Nanobody design review: a bacterial MoaD family protein

The target is a bacterial protein of the MoaD family, and the binder is a 116-residue nanobody (VHH).

Target sequence: MSIKVRIPHTLRRLTGEQEVIELNAATVADAVDAMHARYNGIRERIMDKTGHIRGSVLVFVNEEDIRFLQNESTPLKDGDEISIVPAYAGG

Starting design: EVQLVESGGGLVQAGGSLRLSCAASGSISSNYTMGWYRQAPGKQRVVVASISSSGSIRYSNSVKGRFTISRDNAKNTVYLQMNSLKPEDTAVYYCWLAQIGKGAYWGQGTQVTVSS

A model of the two together, with the target as the first chain:
């Protein structure tokens, strides 16, 4: 599946300052694997050691939080956009 | 910076209702999604409901049909109407706001306790 990943400002140094990258992936987990193969260190910023999305990060497919879908196993289709959204503790 | 303030929590008997509110303030763009997570004692924080700026609504299966999320864009406020409450709904309820391409924020939470 040809998909786009929107990279937050805090991670763009890992992707050569690219805001949006294109890659092929069948699931969200596959997309993270593809990003890690291309950009050293990016997985650790998105996932914990157990392979789950970090509590400090939200992930959307299009406008839907994957936690309402199938989490890391959420399937992707051509033209989908994944957004990596860092989360900040509220007051 | 975005600040979120939850309100409306409390103690209620099973079968009762509560309405939660969450007001957002600060540097908020016109395109954001708001929603609710909850965390029961000793458990992970899980999703409850979300509503996007375009009006797209999602519910977790455990609350579908009983809870209703709505928003007032003029006030940057989201509401969660909780009906037919069960002891299993006991948790701290956290409001969240996500701005695609920017970031997401959580509030401090409001306690909901449902007694049998």
């Amino acid at each position: 599946m040809s998909i786009k990943v929107r990279i937050p400002h805090t991670l763009r140094r890992l992707t050569g300052e690219q805001e949006v990258i294109e890659l092929n992936a069948a699931t969200v987990a596959d997309a993270v694997d593809a990003m890690h193969a291309r950009y050293n260190g990016i997985r650790e910023r998105i996932m914990d050691k157990t392979g789950h999305i970090r509590g400090s990060v939200l992930v959307f497919v299009n406008e839907e939080d994957i936690r309402f879908l199938q989490n890391e196993s959420t399937p992707l289709k051509d033209g989908d956009e994944i957004s990596i959204v860092p989360a900040y503790a509220g007051g | 910076e975005v600040q979120l303030v939850e309100s409306g929590g409390g103690l209620v008997q099973a079968g009762g209702s509560l309405r939660l509110s969450c007001a957002a303030s600060g540097s908020i763009s016109s395109n954001y999604t708001m929603g609710w997570y909850r965390q029961a004692p000793g458990k992970q924080r899980v999703v409850v409901a979300s509503i996007s700026s375009s009006g797209s609504i999602r519910y977790s299966n455990s609350v579908k049909g009983r809870f209703t999320i709505s928003r007032d864009n003029a006030k940057n406020t989201v509401y969660l109407q909780m009906n037919s409450l069960k002891p299993e709904d006991t948790a701290v309820y956290y409001c969240w706001l996500a701005q695609i391409g920017k970031g997401a924020y959580w509030g401090q939470g409001t306690q909901v306790t449902v007694s049998s």

Residues are numbered sequentially along each chain, not by an antibody scheme. All structures and outcomes here are computed, with nothing measured in an assay.

The starting design lays CDR3 across the target's strands: binder W96, A98 and I100 cover target F60, and W96 also reaches target L58. Binder A104 pairs its backbone with target P86 and Y88, while Y105 and framework W106 lie along the same tail. In CDR2, S56 hydrogen-bonds to target E64 and R58 forms a salt bridge with it. Framework Y37 and V47 meet the target around D65, R67 and F68. All substitutions below are in the binder, and each candidate is built on and compared with the current lead.

Candidate 1. K102F is predicted to be binding-neutral. The CDR3 lysine only grazes target P86 and Y88, and phenylalanine does little more, adding a glancing contact with target P8. Binder S52 gains a hydrogen bond to target E63, but the starting design remains the current lead.

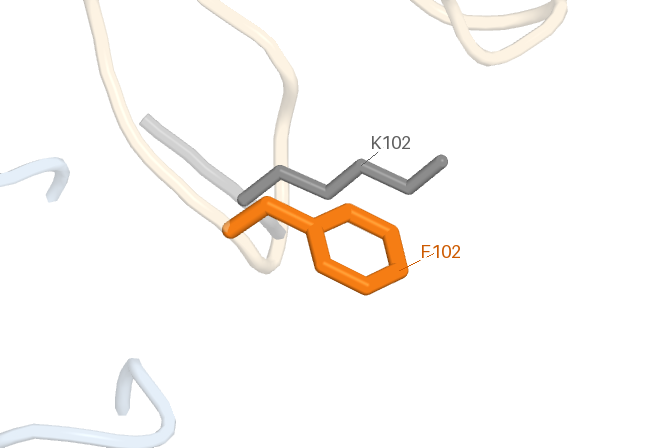
K102F, with no target residue near enough to draw; close-ups show old side chains in gray, new ones in orange and target residues in blue. Only one of the repeated predictions is pictured each time, with dashes for its possible hydrogen bonds; some don't hold up in repeat predictions, and the text doesn't count them.

Candidate 2. Given S56T/Y105F, the model would expect essentially unaltered binding. Threonine gives up the serine's hydrogen bond to target E64, and phenylalanine sits more loosely on target Y88 than tyrosine does. Binder W106 picks up target A89, which may compensate. Neither substitution is kept.

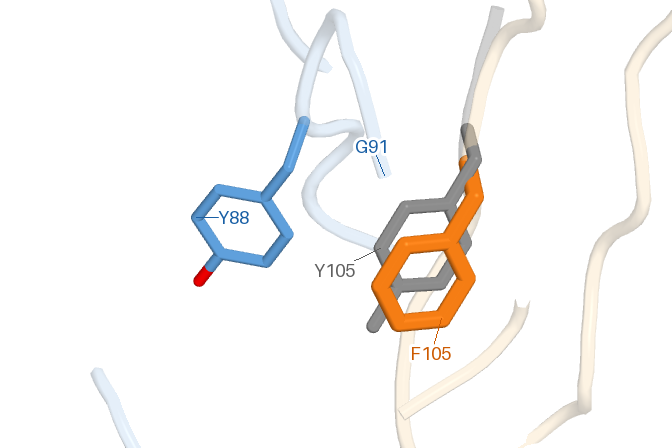
Y105F with target Y88 and G91.

Candidate 3. Bearing S56K/R58A, the binder is predicted to bind more strongly. K56 takes over the salt bridge to target E64 and hydrogen-bonds to the backbone of target N62, while the small A58 rests against target E64 and F68. Binder S52 also engages target E63, and binder G101 forms a backbone hydrogen bond with target H9. Moving the positive charge may seat CDR2 better on this acidic loop, though neither substitution is tested alone. This becomes the current lead.

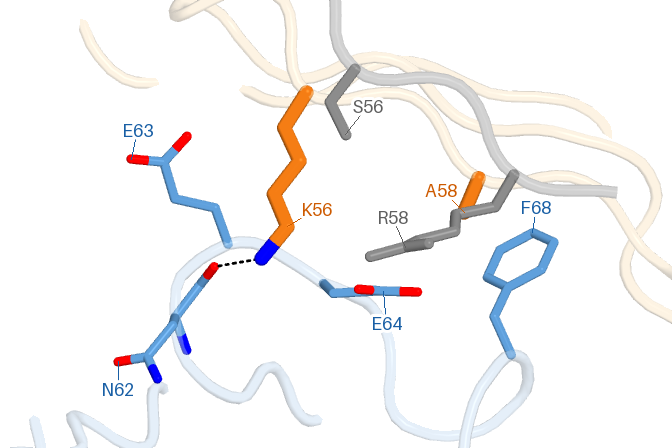
S56K and R58A with target N62, E63, E64 and F68.

Candidate 4. Upon G101Y, the complex is expected to form less readily. The CDR3 tyrosine lies against target R6 and hydrogen-bonds to it, but the backbone bond with target H9 disappears. Binder T33 also leaves target F60, and binder S52 leaves target E63. Accommodating the ring probably disturbs more than its own contacts repay.

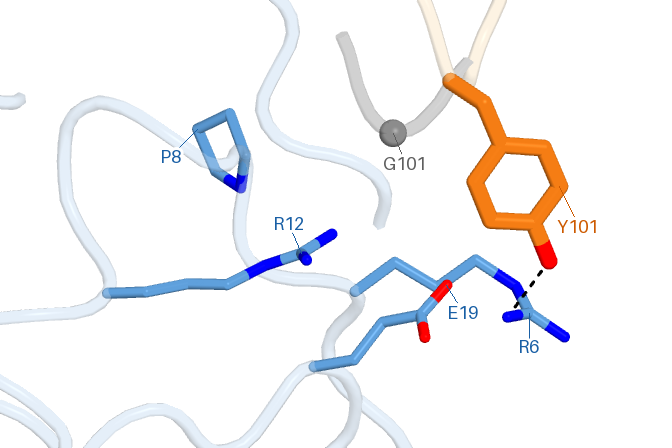
G101Y with target R6, P8, R12 and E19.

Candidate 5. K56E/G101D is a predicted loss for binding. Glutamate replaces the lysine's salt bridge and hydrogen bond with a negative charge beside target E63 and E64, a likely source of repulsion. D101 loses the backbone bond with target H9 and finds no stable partner. Either substitution could contribute.

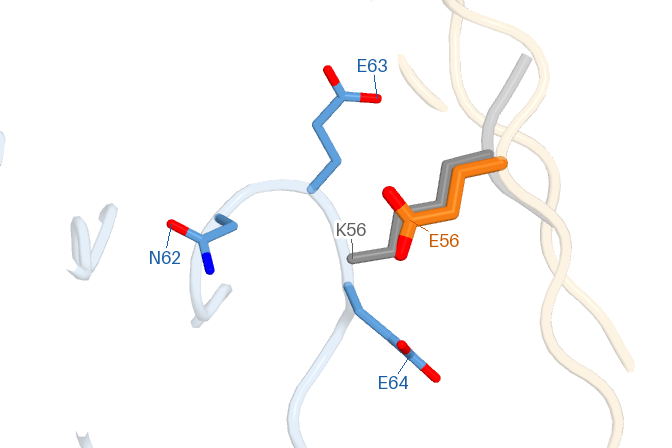
K56E with target N62, E63 and E64.

Candidate 6. Given K56R, the model would expect diminished binding. Arginine preserves the salt bridge to target E64 but not the bond to the target N62 backbone. Binder S52 loosens against target E63, and binder G101 loses its bond with target H9. Charge alone seems insufficient, with lysine's slimmer tip perhaps fitting this loop better.

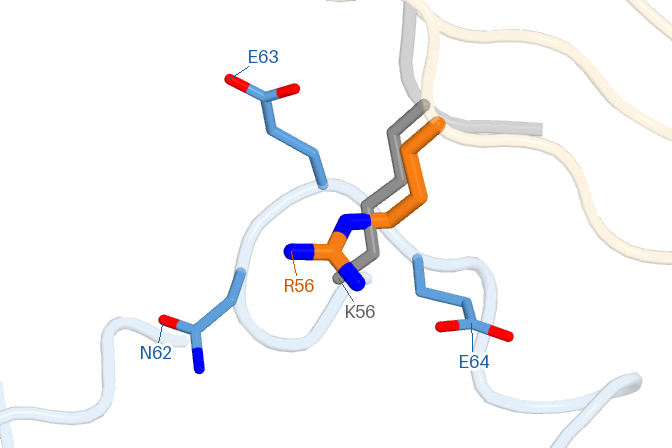
K56R with target N62, E63 and E64.

Candidate 7. With Q99F, the binder is predicted to bind far less strongly. Glutamine and phenylalanine alike only brush target V85, so the contacts do not explain the drop. Position 99 may instead help set the shape of CDR3.

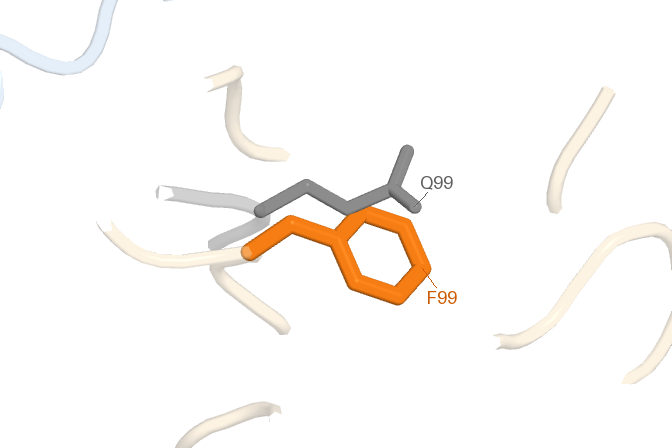
Q99F, with no target residue near enough to draw.

Candidate 8. Upon S54A/G103S, the modelled complex forms less readily. Alanine lacks the hydroxyl that bonds to target E63, and neighbouring binder residues S52 and K56 lose their hydrogen bonds to target E63 and N62. S103 settles against target Y88, which the glycine only skims. The weakened CDR2 network is a plausible cause, but the two effects are not separated.

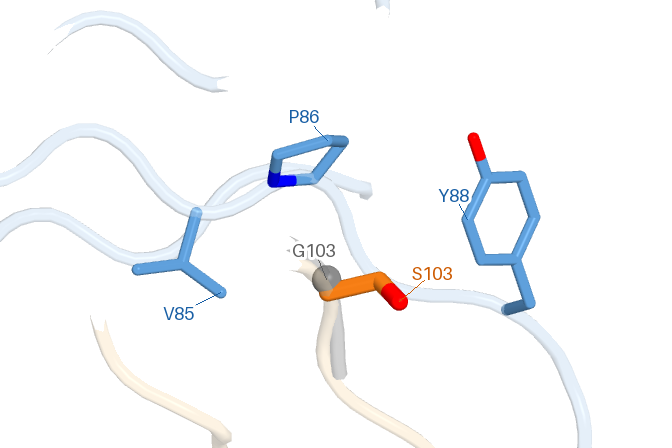
G103S with target V85, P86 and Y88.

Candidate 9. Y59N is a computed loss for binding. This CDR2 position makes only marginal contact with target F68 before and after, leaving the result unexplained by the interface. The tyrosine may support the nanobody's own structure.

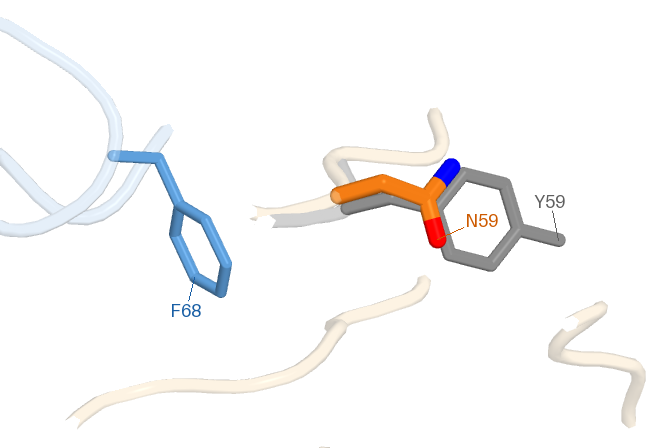
Y59N with target F68.

Candidate 10. Given T33S/Y105F, the model would expect about the same binding. Serine in CDR1 still lies against target F60, and F105 holds target Y88 while losing target G91. The backbone of binder G101 adds a hydrogen bond to target R12. The main packing survives both trims, and the current lead stays.

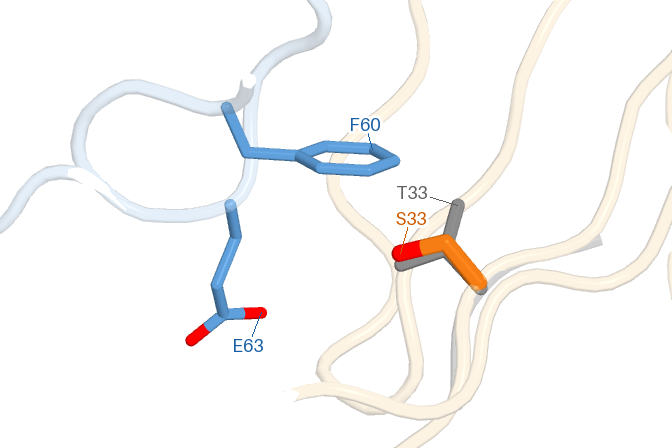
T33S with target F60 and E63.

Candidate 11. Bearing Q99W, the binder is expected to bind less strongly. Tryptophan, like glutamine, scarcely reaches target V85. Elsewhere, binder I100 leaves target S83, and binder K56 and G101 lose their bonds to target N62 and H9. Both aromatics tried here do poorly, suggesting that a ring distorts the loop without adding useful contact.

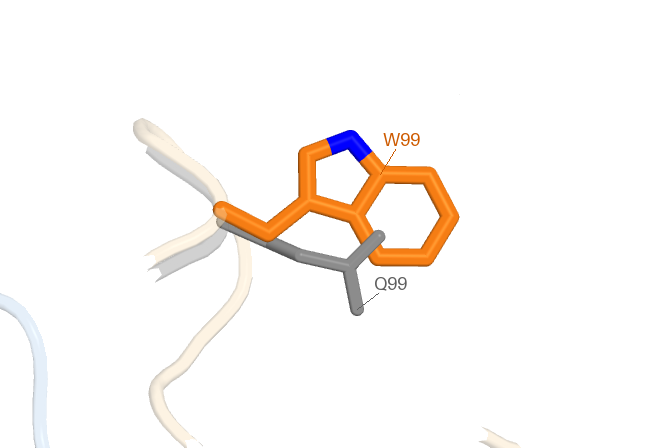
Q99W, with no target residue near enough to draw.

Candidate 12. Upon G101D/K102G, the complex is predicted to form about as readily. The backbone bond from position 101 to target H9 goes, as does the lysine's packing on that histidine. D101 only grazes target R6, and G102 target V85 and P86. The contacts do not show why this is tolerated, though the new glycine may restore flexibility. The pair is not carried forward.

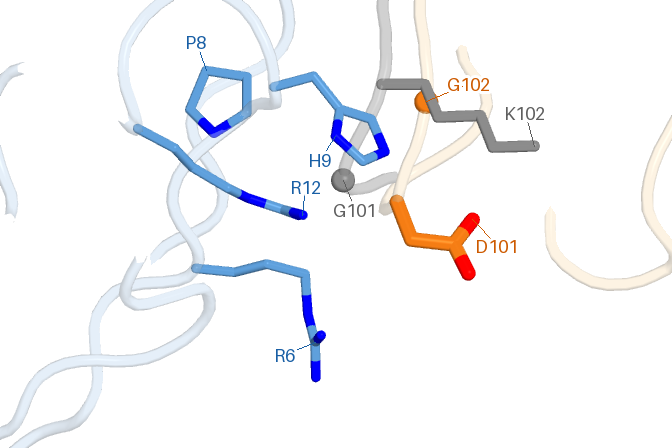
G101D and K102G with target R6, P8, H9 and R12.

Candidate 13. G101K/A104V is a large predicted loss for binding. The variant cannot be placed reliably on the target, so its contacts are unknown. In the current lead, A104 tucks against target L58 and A87 while pairing with the target backbone. A branched valine might crowd that spot, and K101 might be repelled by target R6 and R12, but neither is isolated.

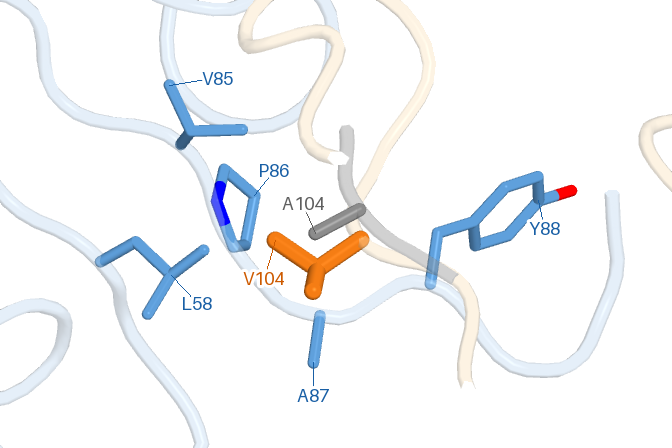
A104V with target L58, V85, P86, A87 and Y88, the variant laid onto the earlier design's pose.

Candidate 14. Given S54H/K102F, the model would expect improved binding. Histidine retains the hydrogen bond to target E63 and adds packing against it. F102 trades the lysine's contact with target H9 for light touches spread over target P8, H9, V85, P86 and Y88, and binder A98 reaches target V85. K102F alone is neutral in the starting design, which hints at the histidine, but the background has since changed. Both enter the current lead.

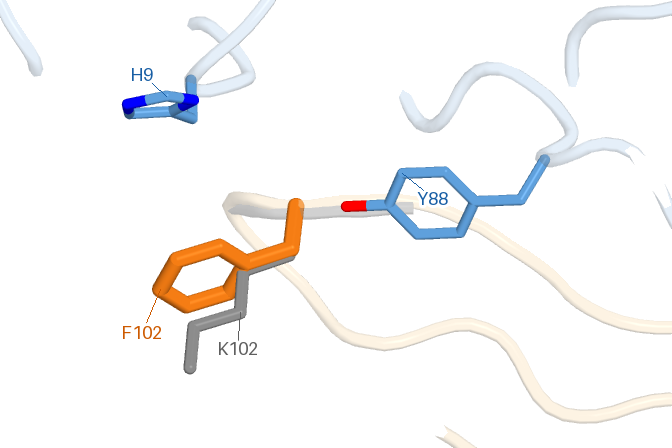
K102F with target H9 and Y88.

Candidate 15. Carrying G101D alone, the binder is predicted to bind less strongly. Aspartate forms a salt bridge with target R12, but sits near the like-charged target E19 and forfeits the glycine's backbone bonds to target H9 and R12. Binder A104 and W106 gain contacts along the target's tail, while S52 and H54 loosen from target E63 and A98 from target V85. The salt bridge apparently cannot cover these costs.

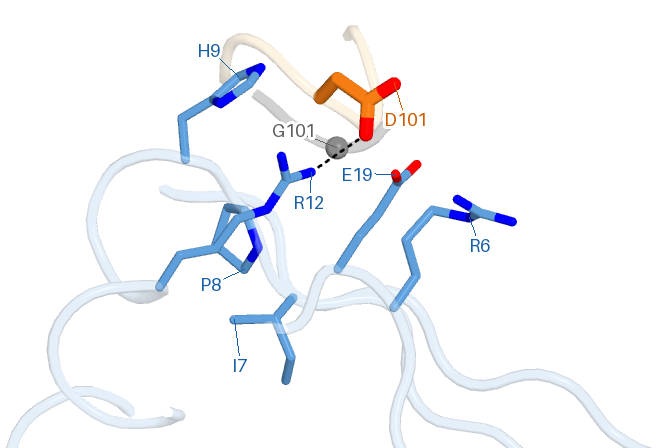
G101D with target R6, H9, R12 and E19.

Candidate 16. Upon T33S, the modelled complex forms about as readily. Serine again maintains contact with target F60, so threonine's methyl seems dispensable. Framework R45 gains a hydrogen bond to the target G55 backbone but comes near the positive target R67. The current lead is unchanged.

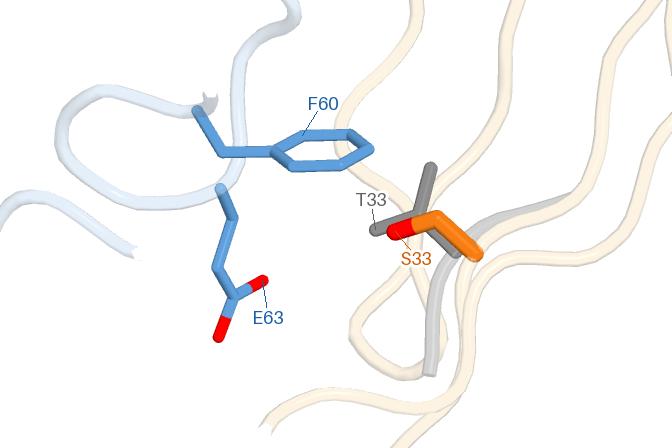
T33S with target F60 and E63.

Candidate 17. T33I is a predicted gain for binding. Isoleucine keeps the contact with target F60 and extends to target E63, although binder I100 comes away from that phenylalanine. A larger nonpolar side chain probably fills this space better than threonine or serine. I33 joins the current lead.

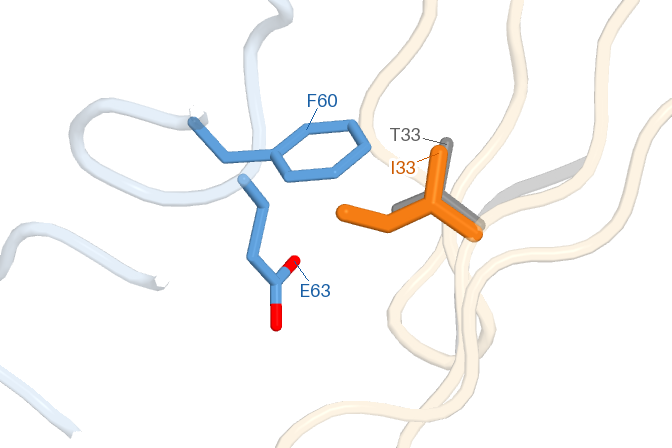
T33I with target F60 and E63.

Candidate 18. Given G103E, the model would expect improved binding. Where glycine only skims target V85 and P86, glutamate hydrogen-bonds to target H9 and lies along target A87 and Y88. Binder E1 also meets target Y88. The long side chain appears to link two parts of the site, and it is kept.

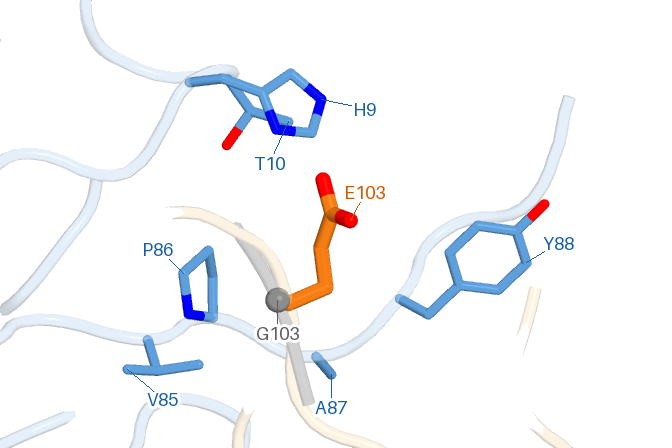
G103E with target H9, A87 and Y88.

Candidate 18 is the best design overall, carrying T33I/S54H/S56K/R58A/K102F/G103E. Its interface is modelled with confidence, and its predicted binding is far better than the starting design's.

Final design: EVQLVESGGGLVQAGGSLRLSCAASGSISSNYIMGWYRQAPGKQRVVVASISSHGKIAYSNSVKGRFTISRDNAKNTVYLQMNSLKPEDTAVYYCWLAQIGFEAYWGQGTQVTVSS

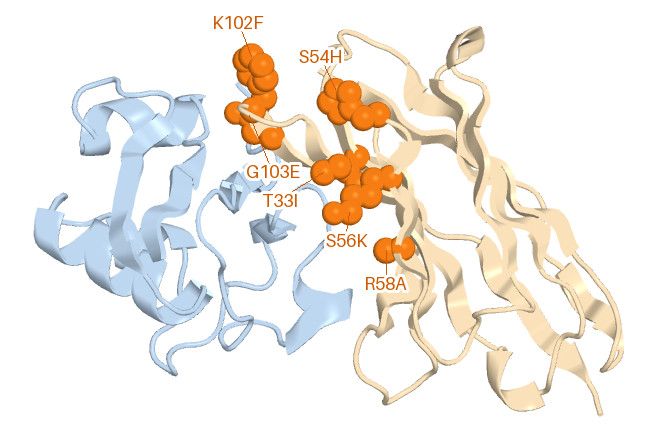
The final complex, with the target pale blue, the binder pale orange and side chains that differ from the start as orange spheres.

The predictions favor a binder that covers the target's hydrophobic L58, F60 and V85 with nonpolar side chains, here I33, W96, A98 and W106, while V47, S50 and A58 cover target F68. Along the target's tail, they favor backbone pairing from a small A104, an aromatic at 105 against target Y88, and glutamate at 103 reaching target H9. Glycine is the safest choice at binder 101, where its backbone bonds to target H9 and R12.

At the target's acidic N62 to E64 loop, the predictions favor hydrogen-bond donors: S52 and H54 for target E63, and K56, introduced together with A58, for the target N62 backbone. That bond persists in the final model, whereas the lysine's salt bridge does not.

They disfavor arginine at 56, aromatics at 99, asparagine at 59, and tyrosine or aspartate alone at 101. Glutamate at 56, alanine at 54, lysine at 101 and valine at 104 are also suspect, though each appears only in a pair. Binder Q99 and Y59 are best retained even though they hardly contact the target.